# A Nanobody Against a GIY-YIG Nuclease Family Protein

A lone cysteine sits at the end of a helix on the target, a GIY-YIG nuclease family protein. This helix, a neighbouring strand and their adjoining loops form the site for a 118-residue nanobody. All structures and binding effects here are computed, and only experiment could confirm them.

Target sequence: MSSYERIIGVAFRHEDKGVYSLLAPARHGQVLRLVIGCYPDDRDAAHKGEQGFITDRARFVTREEAREIVAWEMQRTTAVKLEHYPRLMNHSSHGFEPSHHATQIFSEDLW

Starting nanobody: QVQLQESGGGLVQPGGSLRLSCIASGRISSSYVLGWFRQVPGKERTFVSGISDGGGILYYVNSVKGRFTISRDRAKNTVYLQMNSLKPEDTAVYYCAAIDLDTGTRYWGQGTQVTVSS

Structure prediction before any mutation:
Amino acid sequence: MSSYERIIGVAFRHEDKGVYSLLAPARHGQVLRLVIGCYPDDRDAAHKGEQGFITDRARFVTREEAREIVAWEMQRTTAVKLEHYPRLMNHSSHGFEPSHHATQIFSEDLW
Amino acid sequence: QVQLQESGGGLVQPGGSLRLSCIASGRISSSYVLGWFRQVPGKERTFVSGISDGGGILYYVNSVKGRFTISRDRAKNTVYLQMNSLKPEDTAVYYCAAIDLDTGTRYWGQGTQVTVSS
């Protein structure tokens, strides 16, 4: 094993058109505008799917799965958190806690 | 405002290849996606593939997956669509597009004809 899985960007998994992603520091609003831009004849395109994240293994993950991935990384040194998720340290002195947000994580939490 | 100029279209036999280019000029001061749409006469313009400023590949429609490759030369502000194993069903006018990720505004090129015929 070379490394732990890492969140690298935001994503939207459309129900039948595939996964649309933008690398950090993009936010979910931008990926939704991208989806709308790709489907000019479908005014509801950005509502026909699920917001989530993309990992360095090219895998779409939900906000809940991303929360767990980040939690696993938090068991590493602070340097990993600062390198990958610059805003995570701004939430608390201990960074991200599993119970701080109910079950989800947002791009604003990370970068 | 962005100006888009396509090139590289033409007539090709089935199984052949073409490389489309799109040069973007003008003010590109925010986040943009550059990409390709295509249009068959009498039908709507449909998304083919796109690439962001960071170089992430956004999507390929299933009909072109594995045959088309999008890439970007950031220094020249140019996006390329390498089209391999071309089929008659790929015959269309191909449009370069820019999508402003902050406003949602779309910009279009003039289109370049691709014709796949024996």
């Amino acid at each position: 094993m070379s490394s732990y899985e890492r969140i690298i960007g935001v994503a939207f998994r459309h129900e039948d058109k595939g996964v649309y992603s933008l690398l950090a520091p993009a936010r979910h609003g931008q990926v939704l505008r991208l989806v709308i831009g790709c489907y000019p004849d479908d005014r509801d395109a950005a509502h026909k799917g699920e917001q989530g994240f993309i990992t360095d293994r090219a895998r779409f993950v939900t906000r809940e799965e991303a929360r767990e991935i980040v939690a696993w990384e938090m068991q590493r040194t602070t340097a990993v958190k600062l390198e990958h998720y610059p805003r995570l340290m701004n939430h608390s002195s201990h960074g991200f806690e599993p119970s701080h947000h109910a079950t989800q994580i947002f791009s604003e939490d990370l970068w | 405002q962005v100006q888009l100029q396509e090139s590289g279209g033409g007539l090709v036999q089935p199984g052949g290849s073409l490389r489309l280019s799109c040069i973007a000029s003008g003010r590109i001061s925010s986040s943009y996606v550059l990409g390709w749409f295509r249009q068959v006469p009498g039908k709507e313009r449909t998304f083919v593939s796109g690439i962001s400023d960071g170089g992430g590949i956004l999507y390929y429609v299933n009909s072109v997956k594995g045959r088309f490759t999008i890439s970007r030369d950031r220094a020249k502000n140019t996006v390329y669509l390498q089209m391999n194993s071309l089929k008659p069903e790929d015959t269309a006018v191909y449009y370069c597009a820019a999508i402003d990720l902050d406003t949602g505004t779309r910009y279009w090129g003039q289109g370049t004809q691709v014709t796949v015929s024996s």

Nanobody numbering is sequential. Its framework residues Phe37 and Phe47 cover target Cys38, while its binding loops, CDR1 to CDR3, reach along the helix and strand. Every mutation is in the nanobody, and each mutant is compared with the working design, the best so far.

## 1. Tyr59Gln/Leu101Trp

Tyr59 in CDR2 lies against target Lys17, Gly18 and Tyr20; Leu101 in CDR3 meets target Leu22, Gln30 and Leu34. Under Tyr59Gln/Leu101Trp, the interface is predicted to become far weaker. No reliable pose emerges. Tryptophan may crowd the helix, but either mutation could be responsible.

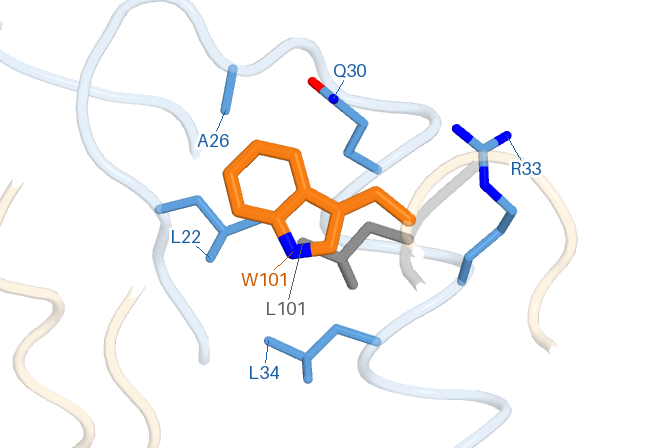
Leu101Trp is shown with the old side chain gray, the new one orange, and target residues, including Leu22, Gln30 and Leu34, blue. These views use one predicted model apiece and draw its polar contacts as dashes; a bond that most other predictions lack is treated as absent in the text.

## 2. Tyr59Gly/Leu101Phe

This pair removes the Tyr59 side chain, which hydrogen-bonds to the target's Lys17 backbone, and enlarges Leu101 beside the helix. The modelled complex binds much less tightly than the working design. Its geometry is uncertain, though lost packing and crowding are both plausible.

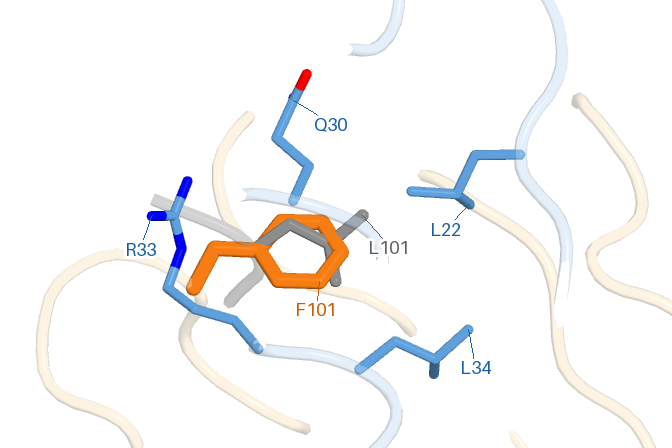
Leu101Phe appears beside target Leu22, Gln30, Arg33 and Leu34.

## 3. Val33Ala/Asp102Ser

Val33 in CDR1 touches target Leu34, and Asp102 in CDR3 hydrogen-bonds to target Gln30. Against the working design, Val33Ala/Asp102Ser loses heavily on predicted affinity. The mutant cannot be placed with confidence; the shorter side chains may fall short of their partners.

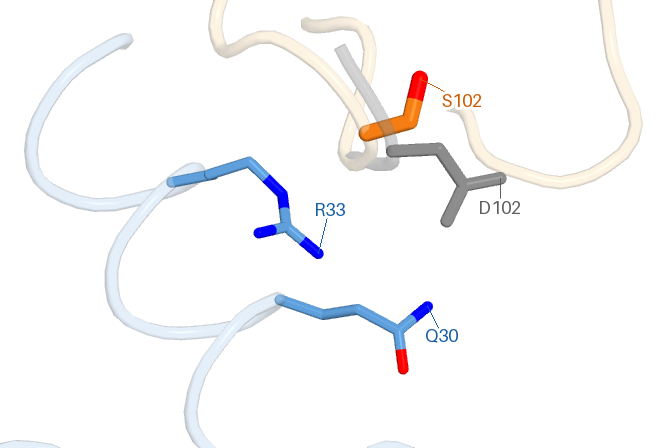
Asp102Ser is drawn with target Gln30 and Arg33.

## 4. Thr103Asn/Gly104Ala

Thr103 and Gly104 in CDR3 only graze target Arg33. The prediction for Thr103Asn/Gly104Ala is a gain of affinity, and both mutations are kept.

Asn103 remains peripheral, but Ala104 packs against target Arg33 and Ile36. Elsewhere, nanobody Leu58 gains a backbone-to-backbone hydrogen bond with target Ser21, and nanobody Glu44 stops pressing on the like-charged target Asp41. The added methyl group probably fills a gap, although neither mutation is tested alone.

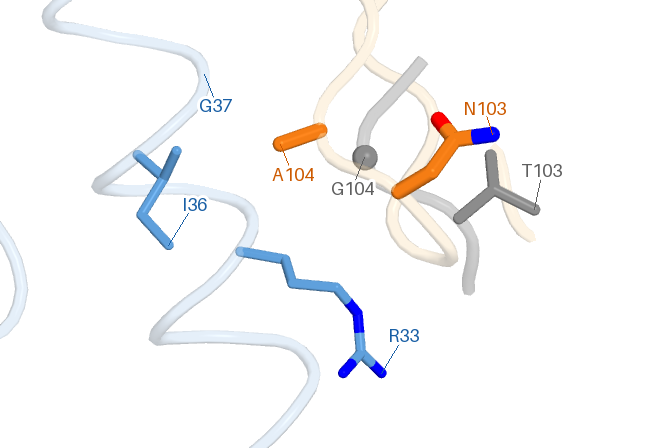
Thr103Asn/Gly104Ala appears with target Arg33, Ile36 and Gly37.

## 5. Leu101Phe

Consider Leu101Phe alone, replacing a leucine set among target Leu22, Gln30 and Leu34. Computed affinity is sharply lowered. No dependable pose results, but the single change suggests that a rigid aromatic ring fits this space poorly.

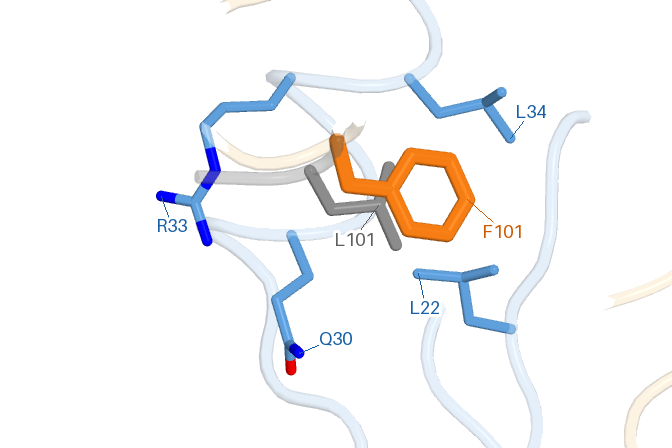
Leu101Phe is shown among target Leu22, Gln30, Arg33 and Leu34.

## 6. Tyr59Thr/Leu101Met

Tyr59 now rests on target Val19 and Tyr20, while Leu101 bridges strand and helix. Under Tyr59Thr/Leu101Met, the interface is expected to weaken greatly. Thr59 touches target Ser21 instead and lacks the bond to target Lys17. Met101 keeps target Leu22 and Gln30 but misses Leu34, so thinner packing at either position may contribute.

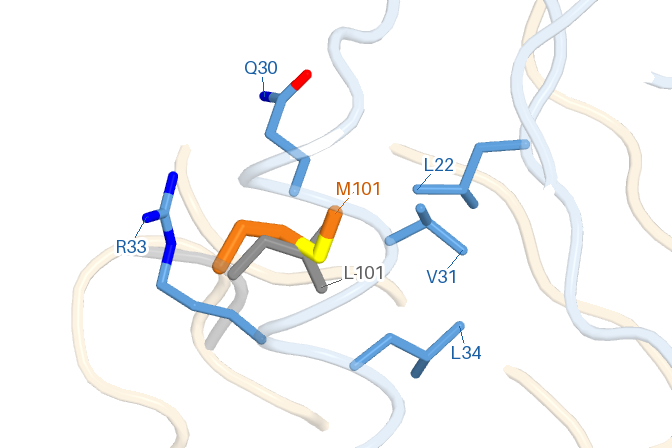
Leu101Met appears with target Leu22, Gln30, Arg33 and Leu34.

## 7. Tyr59Val/Arg106Tyr

Tyr59 lies on target Val19 and Tyr20; Arg106 in CDR3 covers target Gly37 and Pro40 and hydrogen-bonds to the glycine's backbone. The Tyr59Val/Arg106Tyr complex is predicted to bind far less tightly. Its arrangement is unresolved. Arginine suits the exposed carbonyls at a helix end, and tyrosine may substitute poorly, but Tyr59 is lost too.

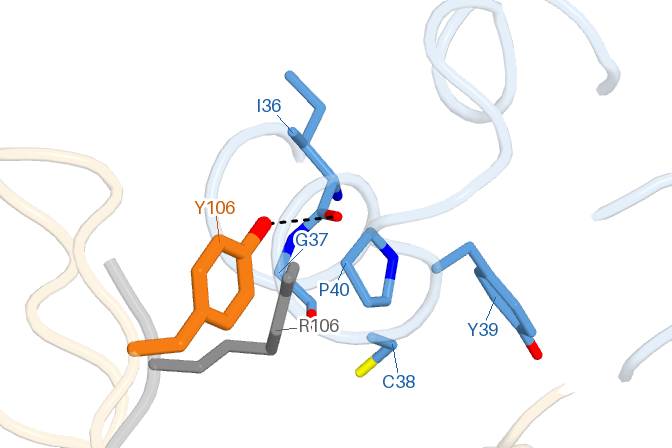
Arg106Tyr is drawn beside target residues Ile36 through Pro40.

## 8. Leu58Val/Arg106Tyr

Leu58 in CDR2 bonds through its backbone to target Ser21 and touches target Leu22 and Leu34; Arg106 holds the helix end. Leu58Val/Arg106Tyr loses by a wide margin on computed affinity. Without a trustworthy pose, the cause is unclear, though suspicion again falls partly on losing arginine.

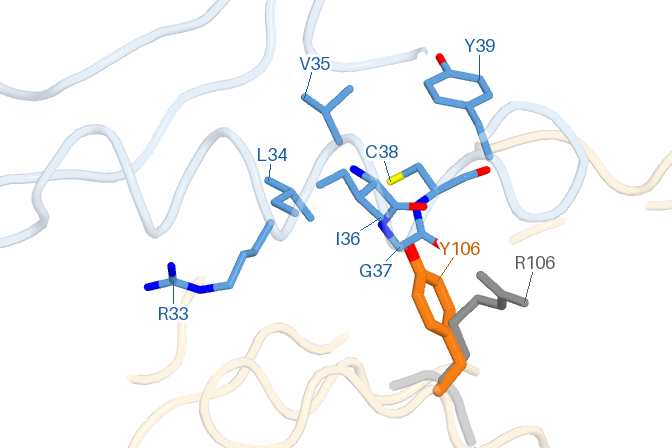
Arg106Tyr, laid onto the earlier design's pose, appears with target Arg33 through Tyr39.

## 9. Asp102Asn

Asp102 in the working design only brushes target Arg33. For Asp102Asn, the predicted outcome is a gain of affinity, and the mutation is carried forward. The backbone of Asn102 now hydrogen-bonds to that arginine. Removing a negative charge near a positive one seems unpromising, but the neutral amide may let the loop settle more favorably.

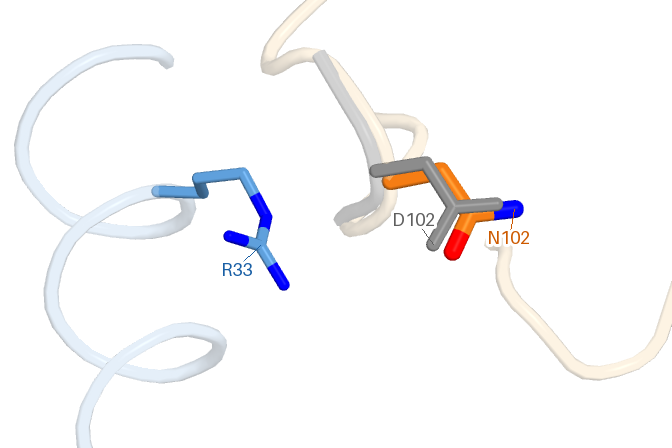
Asp102Asn is shown beside target Arg33.

## 10. Asn103Thr/Ala104Asn

Consider Asn103Thr/Ala104Asn, where Asn103 scarcely reaches target Arg33 and Ala104 sits against target Arg33 and Ile36. Expected affinity is greatly lowered, and no convincing pose emerges. Since the starting design accommodates Thr103, the larger, polar Asn104 is the likelier cause.

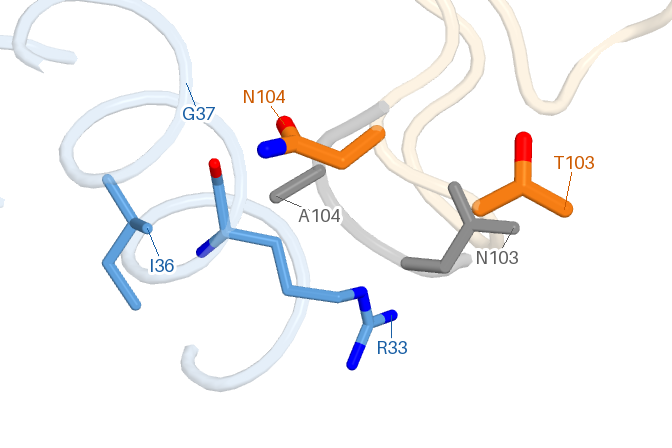
Asn103Thr/Ala104Asn appears with target Arg33, Ile36 and Gly37.

## 11. Tyr59Trp/Leu101Glu

Tyr59 contacts target Lys17, Val19 and Tyr20, and Leu101 meets target Leu22, Gln30 and Leu34. Under Tyr59Trp/Leu101Glu, the modelled interface becomes much weaker. The new contacts are uncertain; burying a charge between leucines could be costly, as could the larger ring.

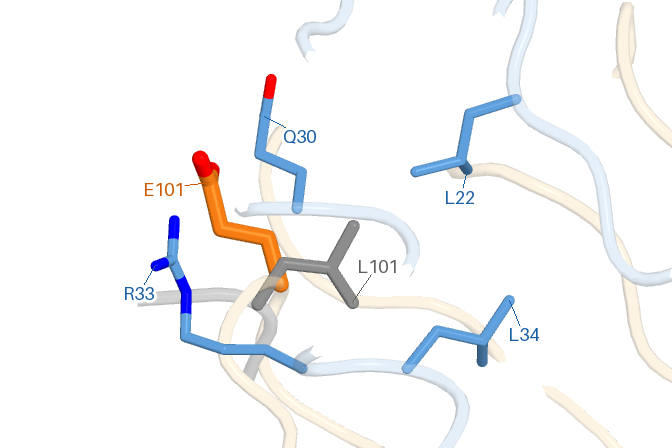
Leu101Glu, superimposed on the earlier design's pose, is shown with target Leu22, Gln30 and Leu34.

## 12. Leu58Ile/Tyr59Asp

Leu58 pairs with the backbone of target Ser21, and Tyr59 leans on target Tyr20. The Leu58Ile/Tyr59Asp complex is computed to bind far less tightly. It has no well-defined pose, but a short, charged aspartate seems unlikely to replace an aromatic surface.

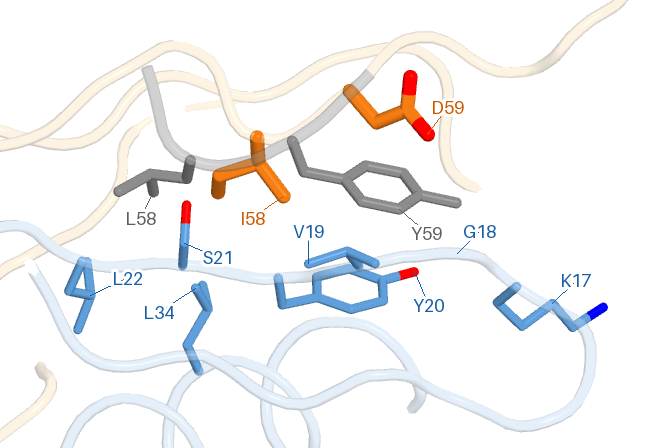
Leu58Ile/Tyr59Asp is drawn with target Lys17 through Leu22 and Leu34.

## 13. Tyr59Lys

Tyr59 hydrogen-bonds to the target's Lys17 backbone and packs against target Lys17, Val19 and Tyr20. Against the working design, Tyr59Lys loses badly on predicted affinity. Lysine retains only the Tyr20 contact, and nanobody Leu58 loses its backbone bond to target Ser21. The ring probably helps seat CDR2 along the strand.

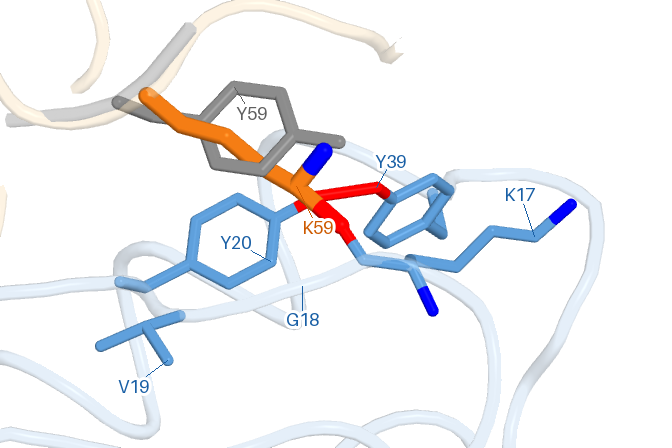
Tyr59Lys appears with target Lys17, Val19, Tyr20 and Tyr39.

## 14. Asn102Ser/Arg106Tyr

Asn102 bonds through its backbone to target Arg33, while Arg106 lies over target Gly37 and Pro40. The prediction for Asn102Ser/Arg106Tyr is a large loss of affinity. No reliable structure explains it, and the two effects cannot be separated.

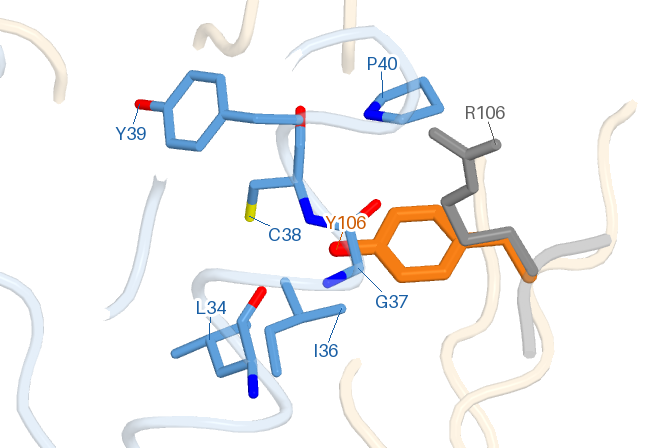
Arg106Tyr, placed on the earlier design's pose, is shown near target Ile36, Gly37 and Pro40.

## 15. Ile57Phe/Leu58Thr

Consider Ile57Phe/Leu58Thr in CDR2. Ile57 hardly meets target Ser21, whereas Leu58 pairs with that serine's backbone and touches target Leu22 and Leu34. Predicted affinity is raised, and both mutations join the working design.

Phe57 spreads across target Ser21, Leu22, Leu23 and Ile54, while Thr58 makes no lasting contact. Nanobody Tyr59 releases target Lys17, and framework Phe47 trades target Tyr20 for Tyr39. Covering the hydrophobic strand surface plausibly outweighs the lost contacts, though Phe57 is not tested alone.

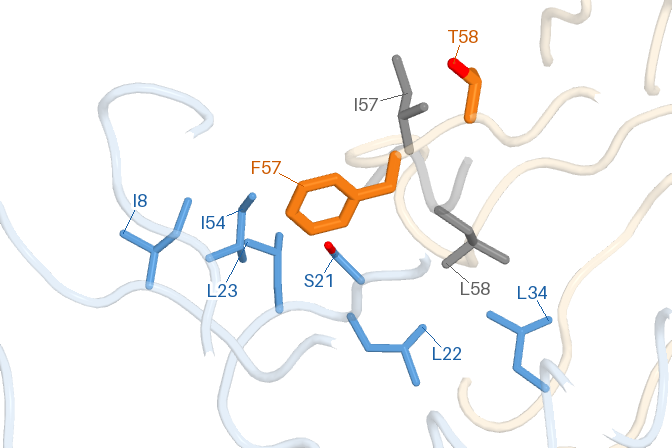
Ile57Phe/Leu58Thr appears with target Ser21, Leu22, Leu23, Leu34 and Ile54.

## 16. Leu101Ala

Leu101 still touches target Leu22, Gln30 and Leu34. Under Leu101Ala, the interface is predicted to be about as strong as before, and leucine stays. Alanine gives up both target leucines but keeps Gln30 and the backbone bond to target Arg33. New contacts may compensate: nanobody Phe57, Ile99 and Asn102 reach target Ile8, Leu34 and Gln30, respectively.

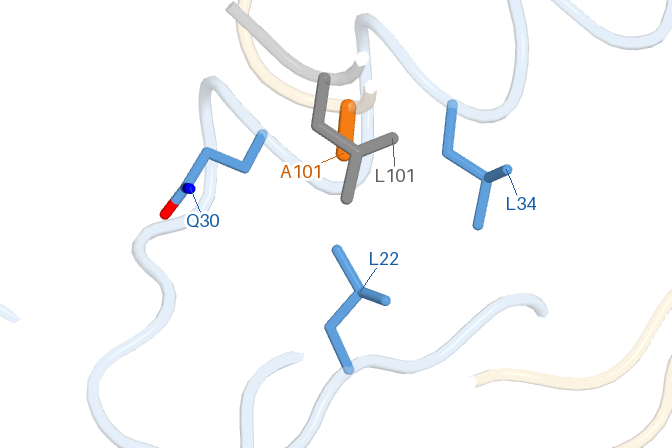
Leu101Ala is drawn with target Leu22, Gln30 and Leu34.

## 17. Ser52Glu/Arg106Lys

Ser52 in CDR2 skims target Leu22, and Arg106 now hydrogen-bonds to the backbones of target Ile36 and Gly37. The Ser52Glu/Arg106Lys complex is expected to bind much less tightly. Its pose is uncertain. Glutamate may sit poorly beside leucine, or lysine may fail to bridge both carbonyls.

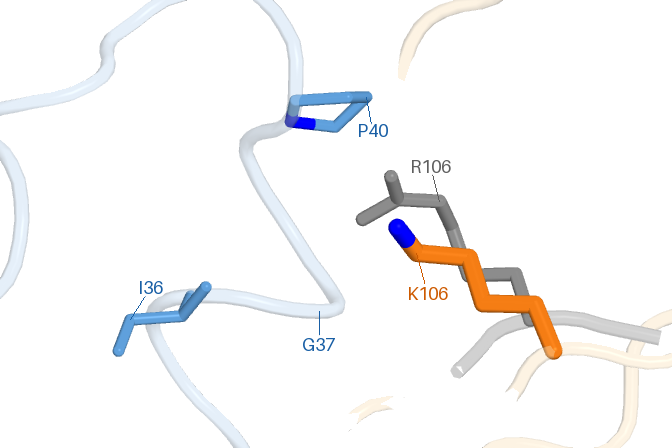
Arg106Lys, overlaid on the earlier design's pose, appears with target Ile36, Gly37 and Pro40.

## 18. Tyr59Asn

Tyr59 now packs against target Tyr20 and Leu34 and bonds to the target's Ser21 backbone. Tyr59Asn loses heavily on modelled affinity. Asparagine preserves the hydrogen bond and the Tyr20 contact but misses Leu34, suggesting that polar bonding cannot replace the ring's breadth.

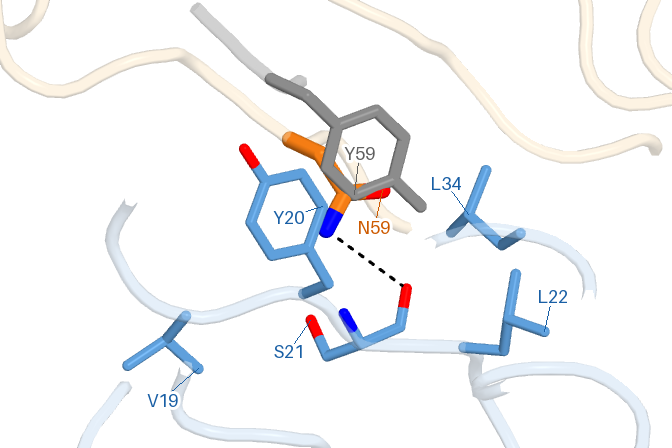
Tyr59Asn is shown with target Tyr20, Ser21 and Leu34.

## 19. Phe57Trp/Ala104Glu

Phe57 covers the strand surface around target Leu23 and Ile54, and Ala104 abuts target Arg33 and Ile36. For Phe57Trp/Ala104Glu, the computed outcome is a steep loss of affinity. No pose is secure. Either replacement may be too large, despite glutamate's chance of pairing with the arginine.

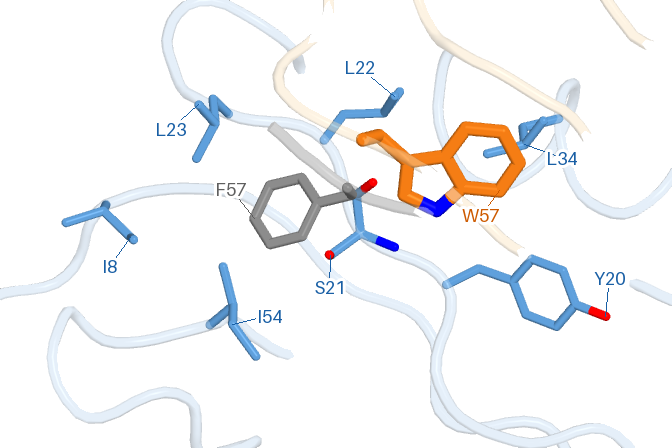
Phe57Trp appears with target Ile8, Ser21, Leu22, Leu23 and Ile54.

## What the target asks of a binder

The best design carries Ile57Phe/Leu58Thr/Asp102Asn/Thr103Asn/Gly104Ala and is predicted to bind far better than the start.

Final nanobody: QVQLQESGGGLVQPGGSLRLSCIASGRISSSYVLGWFRQVPGKERTFVSGISDGGGFTYYVNSVKGRFTISRDRAKNTVYLQMNSLKPEDTAVYYCAAIDLNNATRYWGQGTQVTVSS

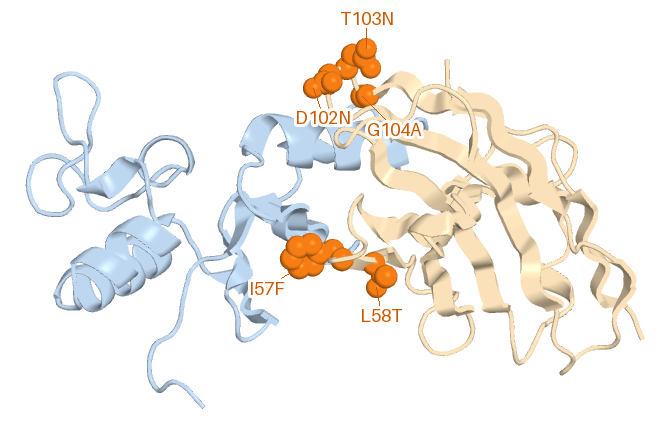
The final complex shows the target in pale blue, the nanobody in pale orange, and side chains changed from the start as orange spheres.

Along the target's strands, the predictions favor aromatic residues in CDR2: Phe57, accompanied by Thr58, over target Leu22, Leu23 and Ile54, and Tyr59 against target Tyr20 and nearby Leu34. Around target Cys38, nanobody Phe37, Phe47 and Ile99 supply hydrophobic cover, although no mutant tests them.

Along the helix, the predictions favor a CDR3 with leucine or alanine at 101, neutral asparagine at 102, and a small alanine at 104 alongside Asn103. Nanobody Arg106 suits the backbone carbonyls at the helix end.

They argue most directly against replacing nanobody Tyr59 with lysine or asparagine, or placing phenylalanine at 101. Replacing Arg106 or further enlarging nanobody positions 57 and 104 also looks unfavorable, though that evidence comes only from paired mutations.